Target: a bacterial TIR domain-containing protein.

Target sequence: MPVFISYRAKDREIALKIARKFREYSIEFYLDVIDEESINSTSNITEIITKNIKRCTHLIAIISPNTKGSWWVPFEIGEANIINRRICSFAYNTNGYSLTKSNMYLYKSFLPEYLHKWPILLNEKDVDNFILRYNQDNRNNVLLDSINGDSNRFGTLTKEGADDFHNKLKAML

Starting minibinder sequence: EPEPVVYFQIHYNPSTGKSTYTYGLDDDGQVSTVEIDDDLPGVLKKDGKWYELTPDNRLVEIDPPQ

Computed backbone of the complex, before any changes:
Amino acid sequence: MPVFISYRAKDREIALKIARKFREYSIEFYLDVIDEESINSTSNITEIITKNIKRCTHLIAIISPNTKGSWWVPFEIGEANIINRRICSFAYNTNGYSLTKSNMYLYKSFLPEYLHKWPILLNEKDVDNFILRYNQDNRNNVLLDSINGDSNRFGTLTKEGADDFHNKLKAML
Amino acid sequence: EPEPVVYFQIHYNPSTGKSTYTYGLDDDGQVSTVEIDDDLPGVLKKDGKWYELTPDNRLVEIDPPQ
């Protein structure tokens, strides 16, 4: 069950820290970044990103003040959503004021309201809880969701399977 | 002047315990893929030379790491 890790280049340290934890737990991942300031043509990059998202069962978006003005991070989230991938965010502030469950709704400039539809991870313990739900999701829910699956792809998963993962993970956070 | 990296991907495969780097150096959408050991994240080998990915997504030639 591959995890797609979506991030802005300036958030690479956090992305690599999460990826290193996933490697420790033998979790397959795709860690993709686009330099949005340097891109003049996107046709083949769009196809590569879409292919990689289709290979994944889960997506984690790394969200920070560095995400402001990104076109590609929301695009990747939107693609994962329409094919019912399991979606969550890892959110952090870059200015020394930590995000908490009680204050994160105040930071709409980089943590938009629509991301609250899915689980939001704020710390390493929340990442550990994601891994626990991921392992339980692997055994029962993703396998059942992919019964008609393509041998190279998962196809479109069910909304019910994605909602179950999202609700159970939110209950642990 | 170092070439900007417009696209960069790490893929970790737990079945082999290995990672691959896929990168694009310009906006034509062409990419290159190299298999790496994950012990050296952000470092890649291309055409017998070693490179490090900077925080601003540029490949800079470096001496061979040990």

All structures and effects on binding described here are computational predictions, not measurements.

## Design 1

After V6->Y and Y7->L, the predicted interface is about as stable as before, and the starting design remains the running best. In the binder's first strand, L7 keeps contact with target I48 but gives up the tyrosine's hydrogen bonds to target D32 and N52. Binder Q9 takes over those bonds, and Y6 now lies against target I45, which may offset the loss.

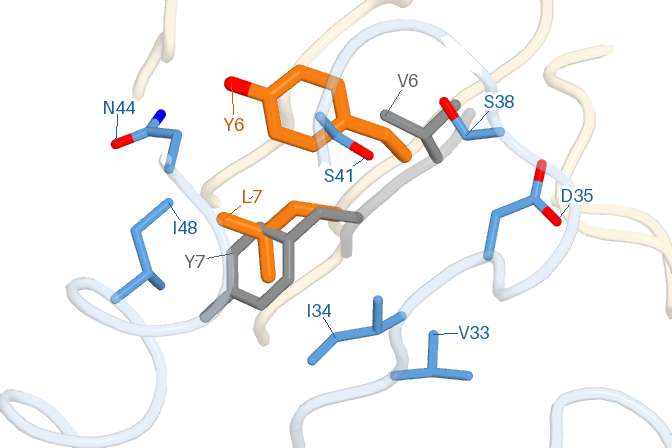
V6->Y and Y7->L near target D35, S38 and I48, with old side chains in gray, new ones in orange and target residues in blue. The close-ups each come from a single predicted structure, whose polar contacts are dashed; only those that persist from model to model count as bonds in the text.

## Design 2

With H11->N, P55->A and N57->E, predicted binding worsens, and the mutations are dropped. In the running best, first-strand H11 hydrogen-bonds to target E28 and Y30, whereas binder P55 and N57 only graze the target. Losing the histidine is therefore the likeliest cause, although the mutant cannot be placed reliably enough to examine its contacts.

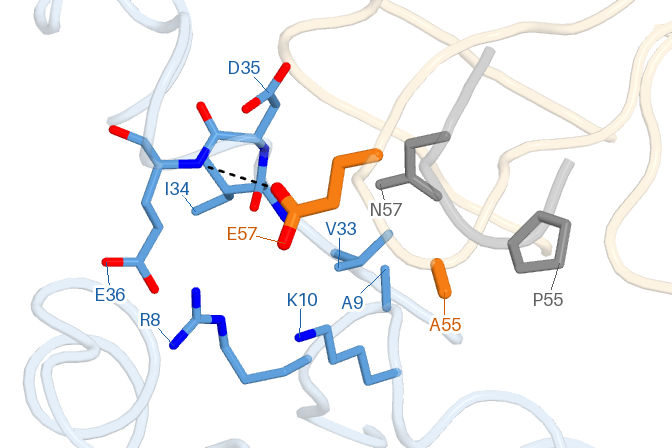
N57->E and P55->A near target A9, K10, V33 and D35.

## Design 3

The binder with V6->A, F8->P and D38->A is expected to bind less avidly than the running best and is set aside. The backbone hydrogen bonds from binder positions 6 and 8 to target D35 and V33 disappear, as does the salt bridge from loop position 38 to target R23, and the binder shifts. Proline lacks an amide hydrogen and may disrupt the strand pairing, though its effect is not isolated.

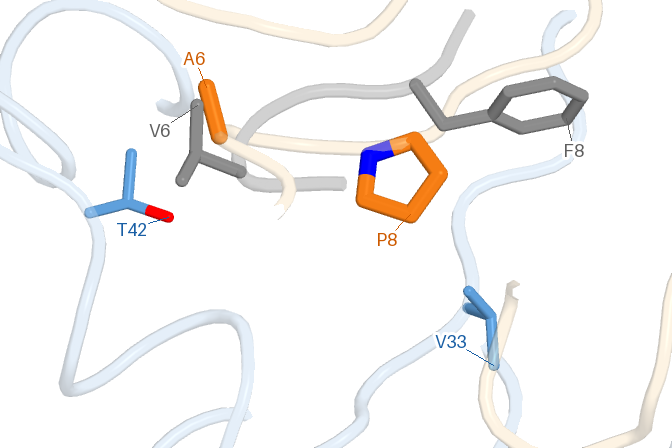
V6->A and F8->P near target V33 and T42, with the old binder superimposed on the new pose.

## Design 4

V5->H and P14->H likely make a looser binder in the model, and neither is kept. Both are loop positions: residue 5 still only brushes target D35, and residue 14 still rests on target S26 and E28. Elsewhere, binder Q9 gains hydrogen bonds while binder D27 loses its bond to target N40. These contacts do not explain the decline.

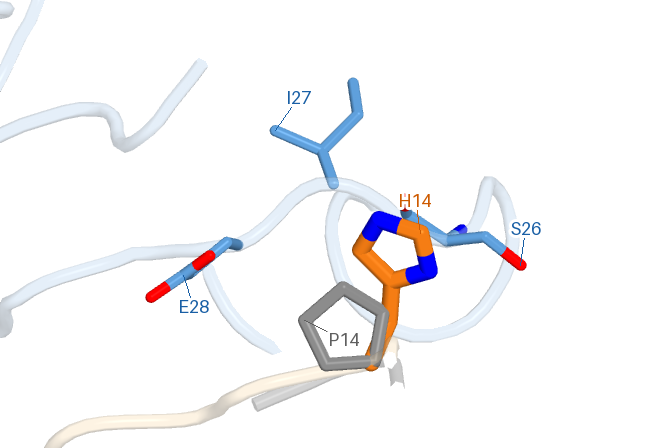
P14->H beside target S26, I27 and E28.

## Design 5

The binder bearing P4->R and G24->M is predicted to engage the target more tightly and becomes the running best. Neither original residue makes a steady target contact. Now loop residue R4 lies against target S38, and M24, in the second strand, reaches target T42. The longer side chains plausibly widen the interface, but their contributions cannot be separated.

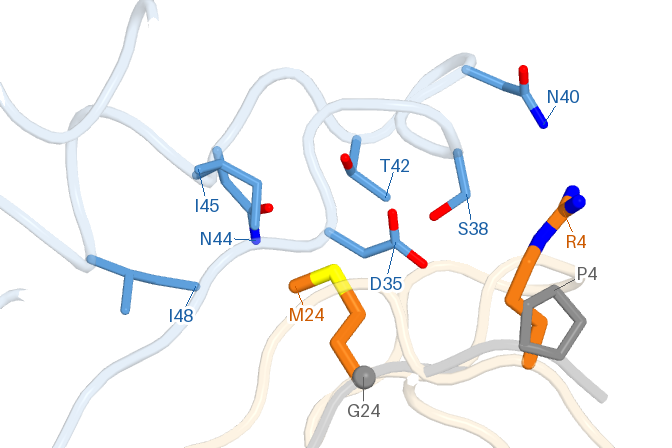
P4->R and G24->M near target D35, S38, T42 and I45.

## Design 6

I10->T and M24->T yield a binder computed to be roughly equivalent to the running best, which stands. In the first strand, T10 preserves both the backbone hydrogen bond and the packing with target L31. Binder T24 scarcely reaches target T42, while binder D26 gains a hydrogen bond to target S38 and binder D39 loses its salt bridge to target R23. The gains and losses may cancel.

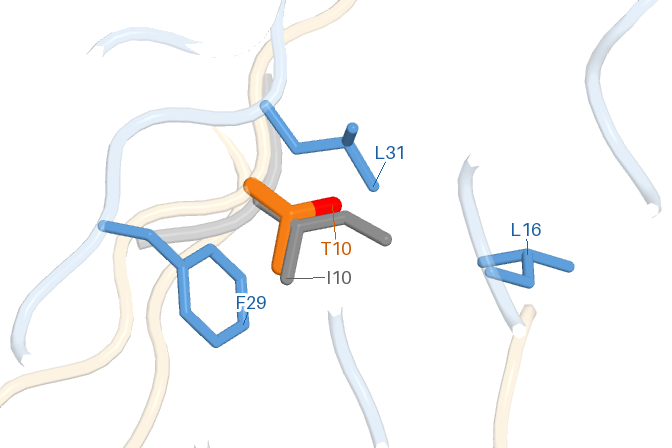
I10->T near target L16, F29 and L31.

## Design 7

After H11->E and P55->R, the modelled interface is less stable, and both mutations are discarded. Binder E11 still hydrogen-bonds to target Y30, but places a negative charge beside target E28, formerly a partner of the histidine. That repulsion may outweigh the new hydrogen bond from binder loop residue R55 to the backbone of target K10.

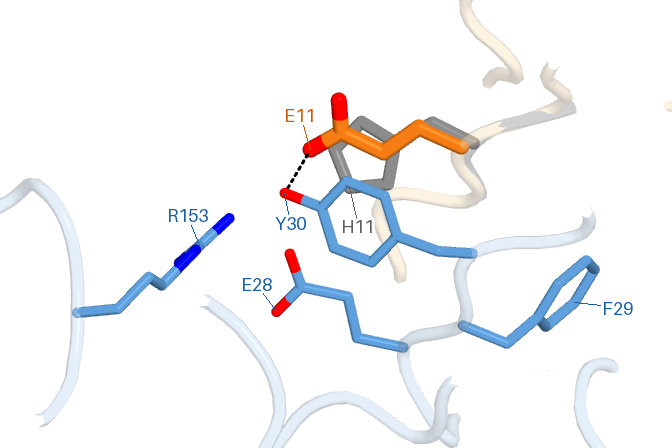
H11->E near target E28, F29 and Y30.

## Design 8

With Y7->N, I10->F and P14->A, computed binding worsens, so the running best is unchanged. Binder N7 still hydrogen-bonds to target D32, but loses the bond to target N52 and the ring's packing against target I45, I48 and I49. Binder F10 adds contact with target F29, and A14 keeps the proline's partners. Uncovering the target's hydrophobic helix surface is a plausible cause, though not an isolated one.

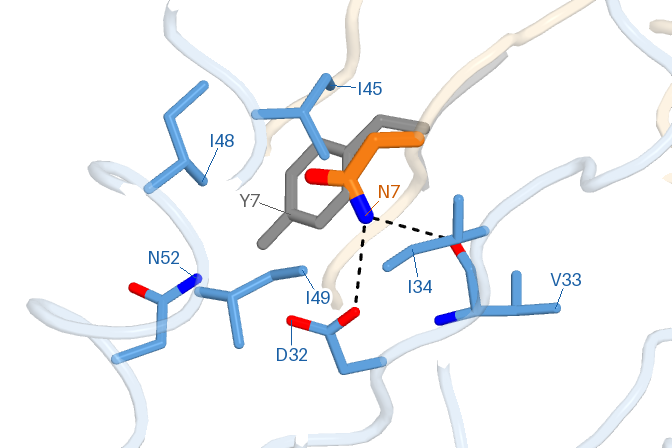
Y7->N near target D32, I45, I48, I49 and N52.

## Design 9

The binder with I10->G and M24->R is predicted to bind less avidly than the running best and is not retained. Binder G10 maintains the backbone hydrogen bond to target L31 but has no side chain to pack there. Binder position 24 trades contact with target T42 for a hydrogen bond to target N44. Lost packing at either site could account for the result.

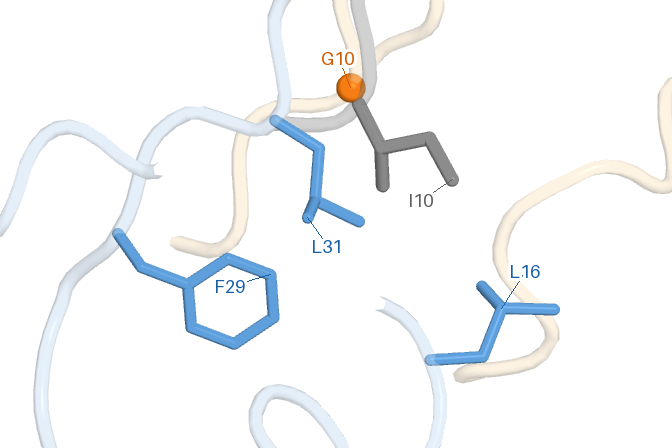
I10->G near target L16, F29 and L31.

## Design 10

I10->V and H11->F are expected to make a looser binder, and neither is carried forward. Binder V10 retains the contacts with target L31. Binder F11 still lies against target E28 and Y30 but cannot hydrogen-bond to their side chains, suggesting that a ring alone is insufficient here. Binder R4 and M24 also lose their packing, which may contribute.

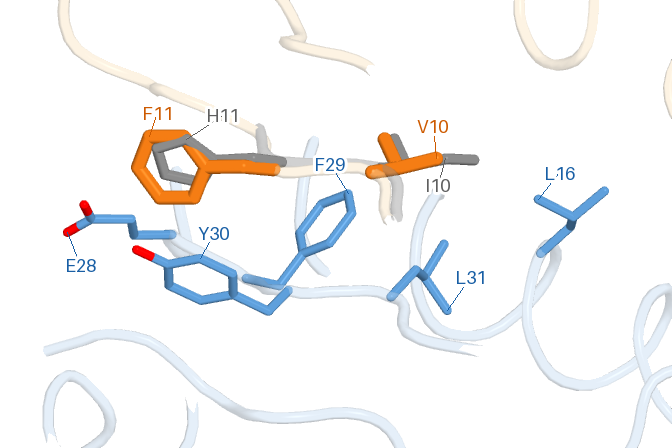
H11->F and I10->V near target E28, F29, Y30 and L31.

## Design 11

The binder bearing V6->K, I10->L and V31->L engages the target more tightly in the prediction and becomes the running best. Binder K6 keeps its backbone pairing with target D35, adds a hydrogen bond to that residue's backbone, and lies along target S38 and I45. Binder L10 reaches target F29 as well as target L31, and the binder's own L31, in a loop, settles against target I48. Fuller packing probably helps, but no single mutation can be credited.

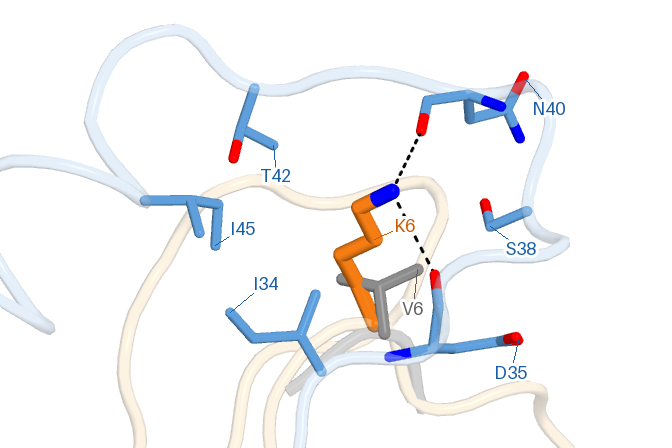
V6->K near target D35, S38 and I45.

## Design 12

R4->M, L10->R and H11->K yield a far looser predicted binder and are rejected. Binder M4 loses the arginine's salt bridge to target D35, and R10 brings a charge against hydrophobic target F29 and L31. Binder K11 forms a salt bridge with target E28, but loses the hydrogen bond to target Y30 and approaches the like charge of target R55. These electrostatic costs may add up.

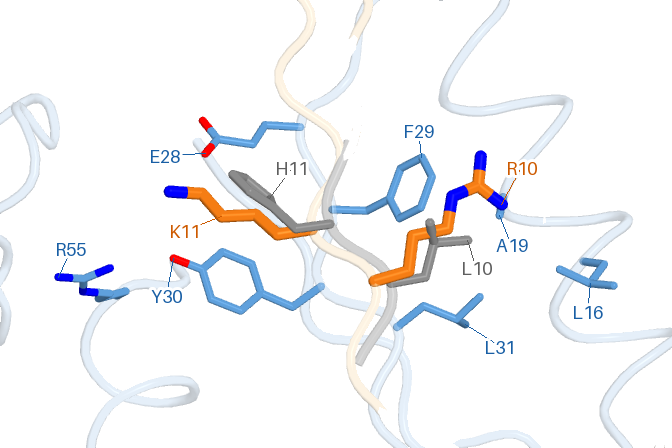
L10->R and H11->K near target E28, F29, Y30, L31 and R55.

## Design 13

After F8->S and D38->P, the predicted interface is more stable, making this the running best. Binder S8 gives up side-chain packing on target V33 but keeps the backbone hydrogen bond. Binder P38 stays against target R23, whose salt bridge passes to neighbouring binder D39. Proline may stiffen this loop favorably, although the contacts alone do not clearly explain the gain.

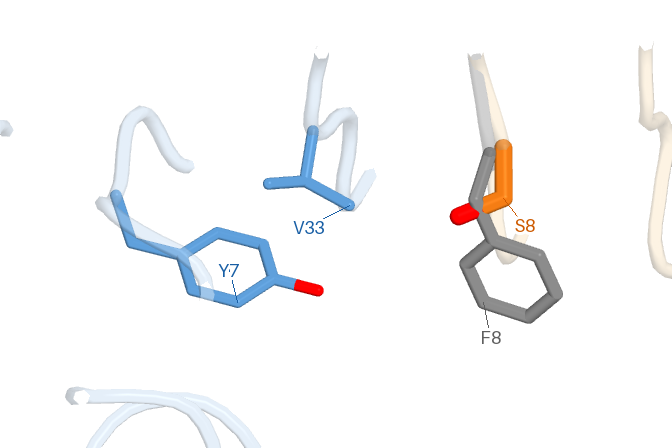
F8->S near target Y7 and V33.

## Design 14

With L53->D and P55->S, modelled binding improves, and both mutations join the running best. In the binder's fifth strand, D53 keeps its backbone hydrogen bond to target R12 and adds a salt bridge, while binder E52 also pairs with that arginine. Binder S55 only skims the target. Charge complementarity around target R12 is the likeliest explanation, though the mutations are tested together.

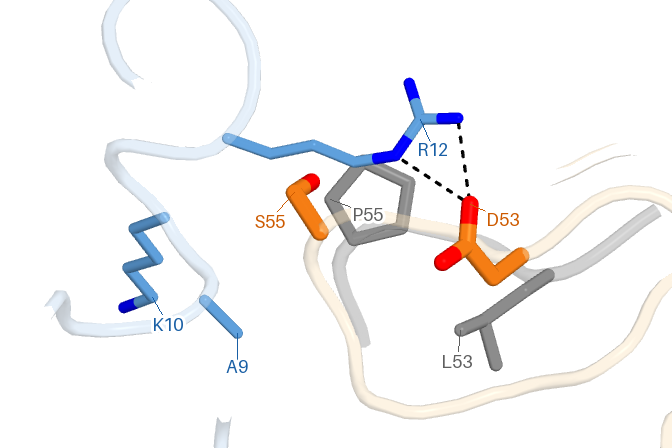
P55->S and L53->D near target A9, K10 and R12.

## Design 15

The binder with S8->T and D53->L is expected to bind less avidly than the running best, so S8 and D53 stay. Binder T8 makes the same backbone bond to target V33 as serine does. Binder L53 rests against target R12, but the salt bridges from positions 52 and 53 both vanish. This supports a role for the acidic pair, without excluding a cost from threonine.

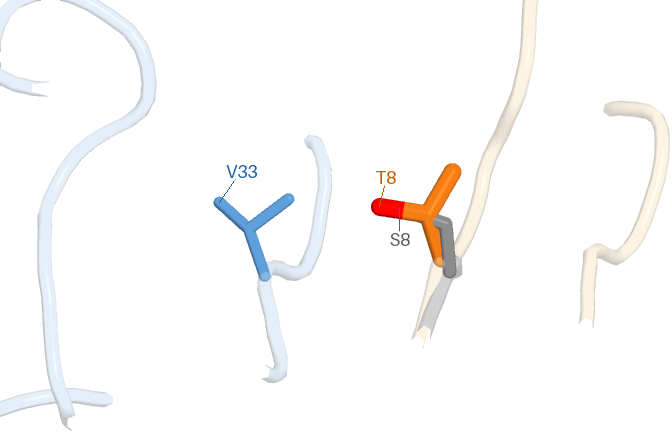
S8->T beside target V33.

## Design 16

Q9->R, L31->V and R58->T make the binder neither clearly tighter nor looser in the prediction, and the running best stands. First-strand R9 still packs against target Y30 and D32, but loses the hydrogen bond to target N52 and sits near positively charged target R55. Binder V31 largely withdraws from target I48, and position 58 makes no steady contact either way. A new salt bridge between binder D56 and target K10 may compensate.

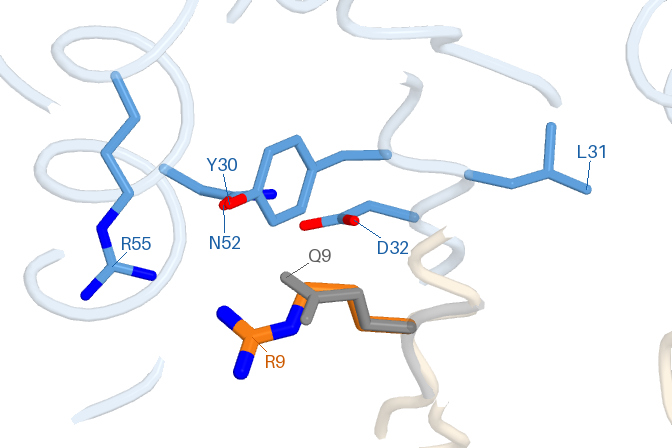
Q9->R near target Y30, D32, N52 and R55.

## Overall best design

Design 14 is the best overall and is predicted to bind far better than the starting design. It carries P4->R, V6->K, F8->S, I10->L, G24->M, V31->L, D38->P, L53->D and P55->S.

Final sequence: EPERVKYSQLHYNPSTGKSTYTYMLDDDGQLSTVEIDPDLPGVLKKDGKWYEDTSDNRLVEIDPPQ

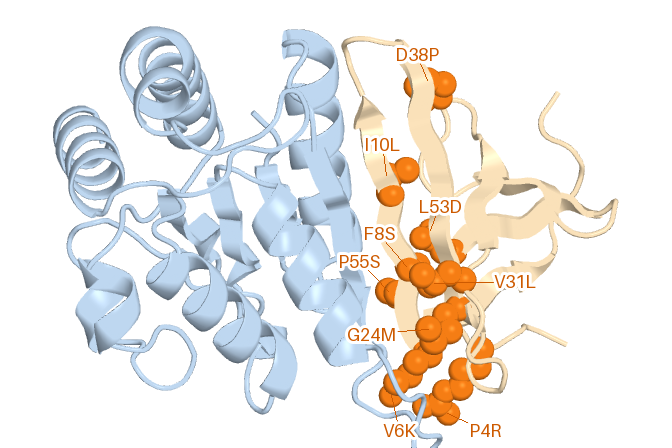
The final complex, with the target in pale blue, the binder in pale orange and side chains that differ from the start as orange spheres.

## What the target wants

The predictions favor a binder whose first strand pairs with the target backbone, joining binder positions 6, 8, 10 and 12 to target D35, V33, L31 and F29, respectively. Side-chain preferences are inferences, because every design combines mutations. Along this strand, the favored residues are lysine at 6, serine at 8 and leucine at 10, where threonine is also tolerated. Position 7 suits a large side chain that covers target I48, either tyrosine or, alongside Y6, leucine. Position 11 suits histidine, which hydrogen-bonds to both target E28 and Y30; every design replacing it has weaker predicted binding.

Around the strand, the predictions favor binder R4 near target D35, and hydrophobic binder M24 and L31 against target T42, I45 and I48. They also favor acidic residues facing the target's arginines: binder E52 and D53 at target R12, and binder D39, next to P38, at target R23. They argue against proline at binder position 8, asparagine at 7, glycine or arginine at 10, either charge at 11, and removal of the acid at 53.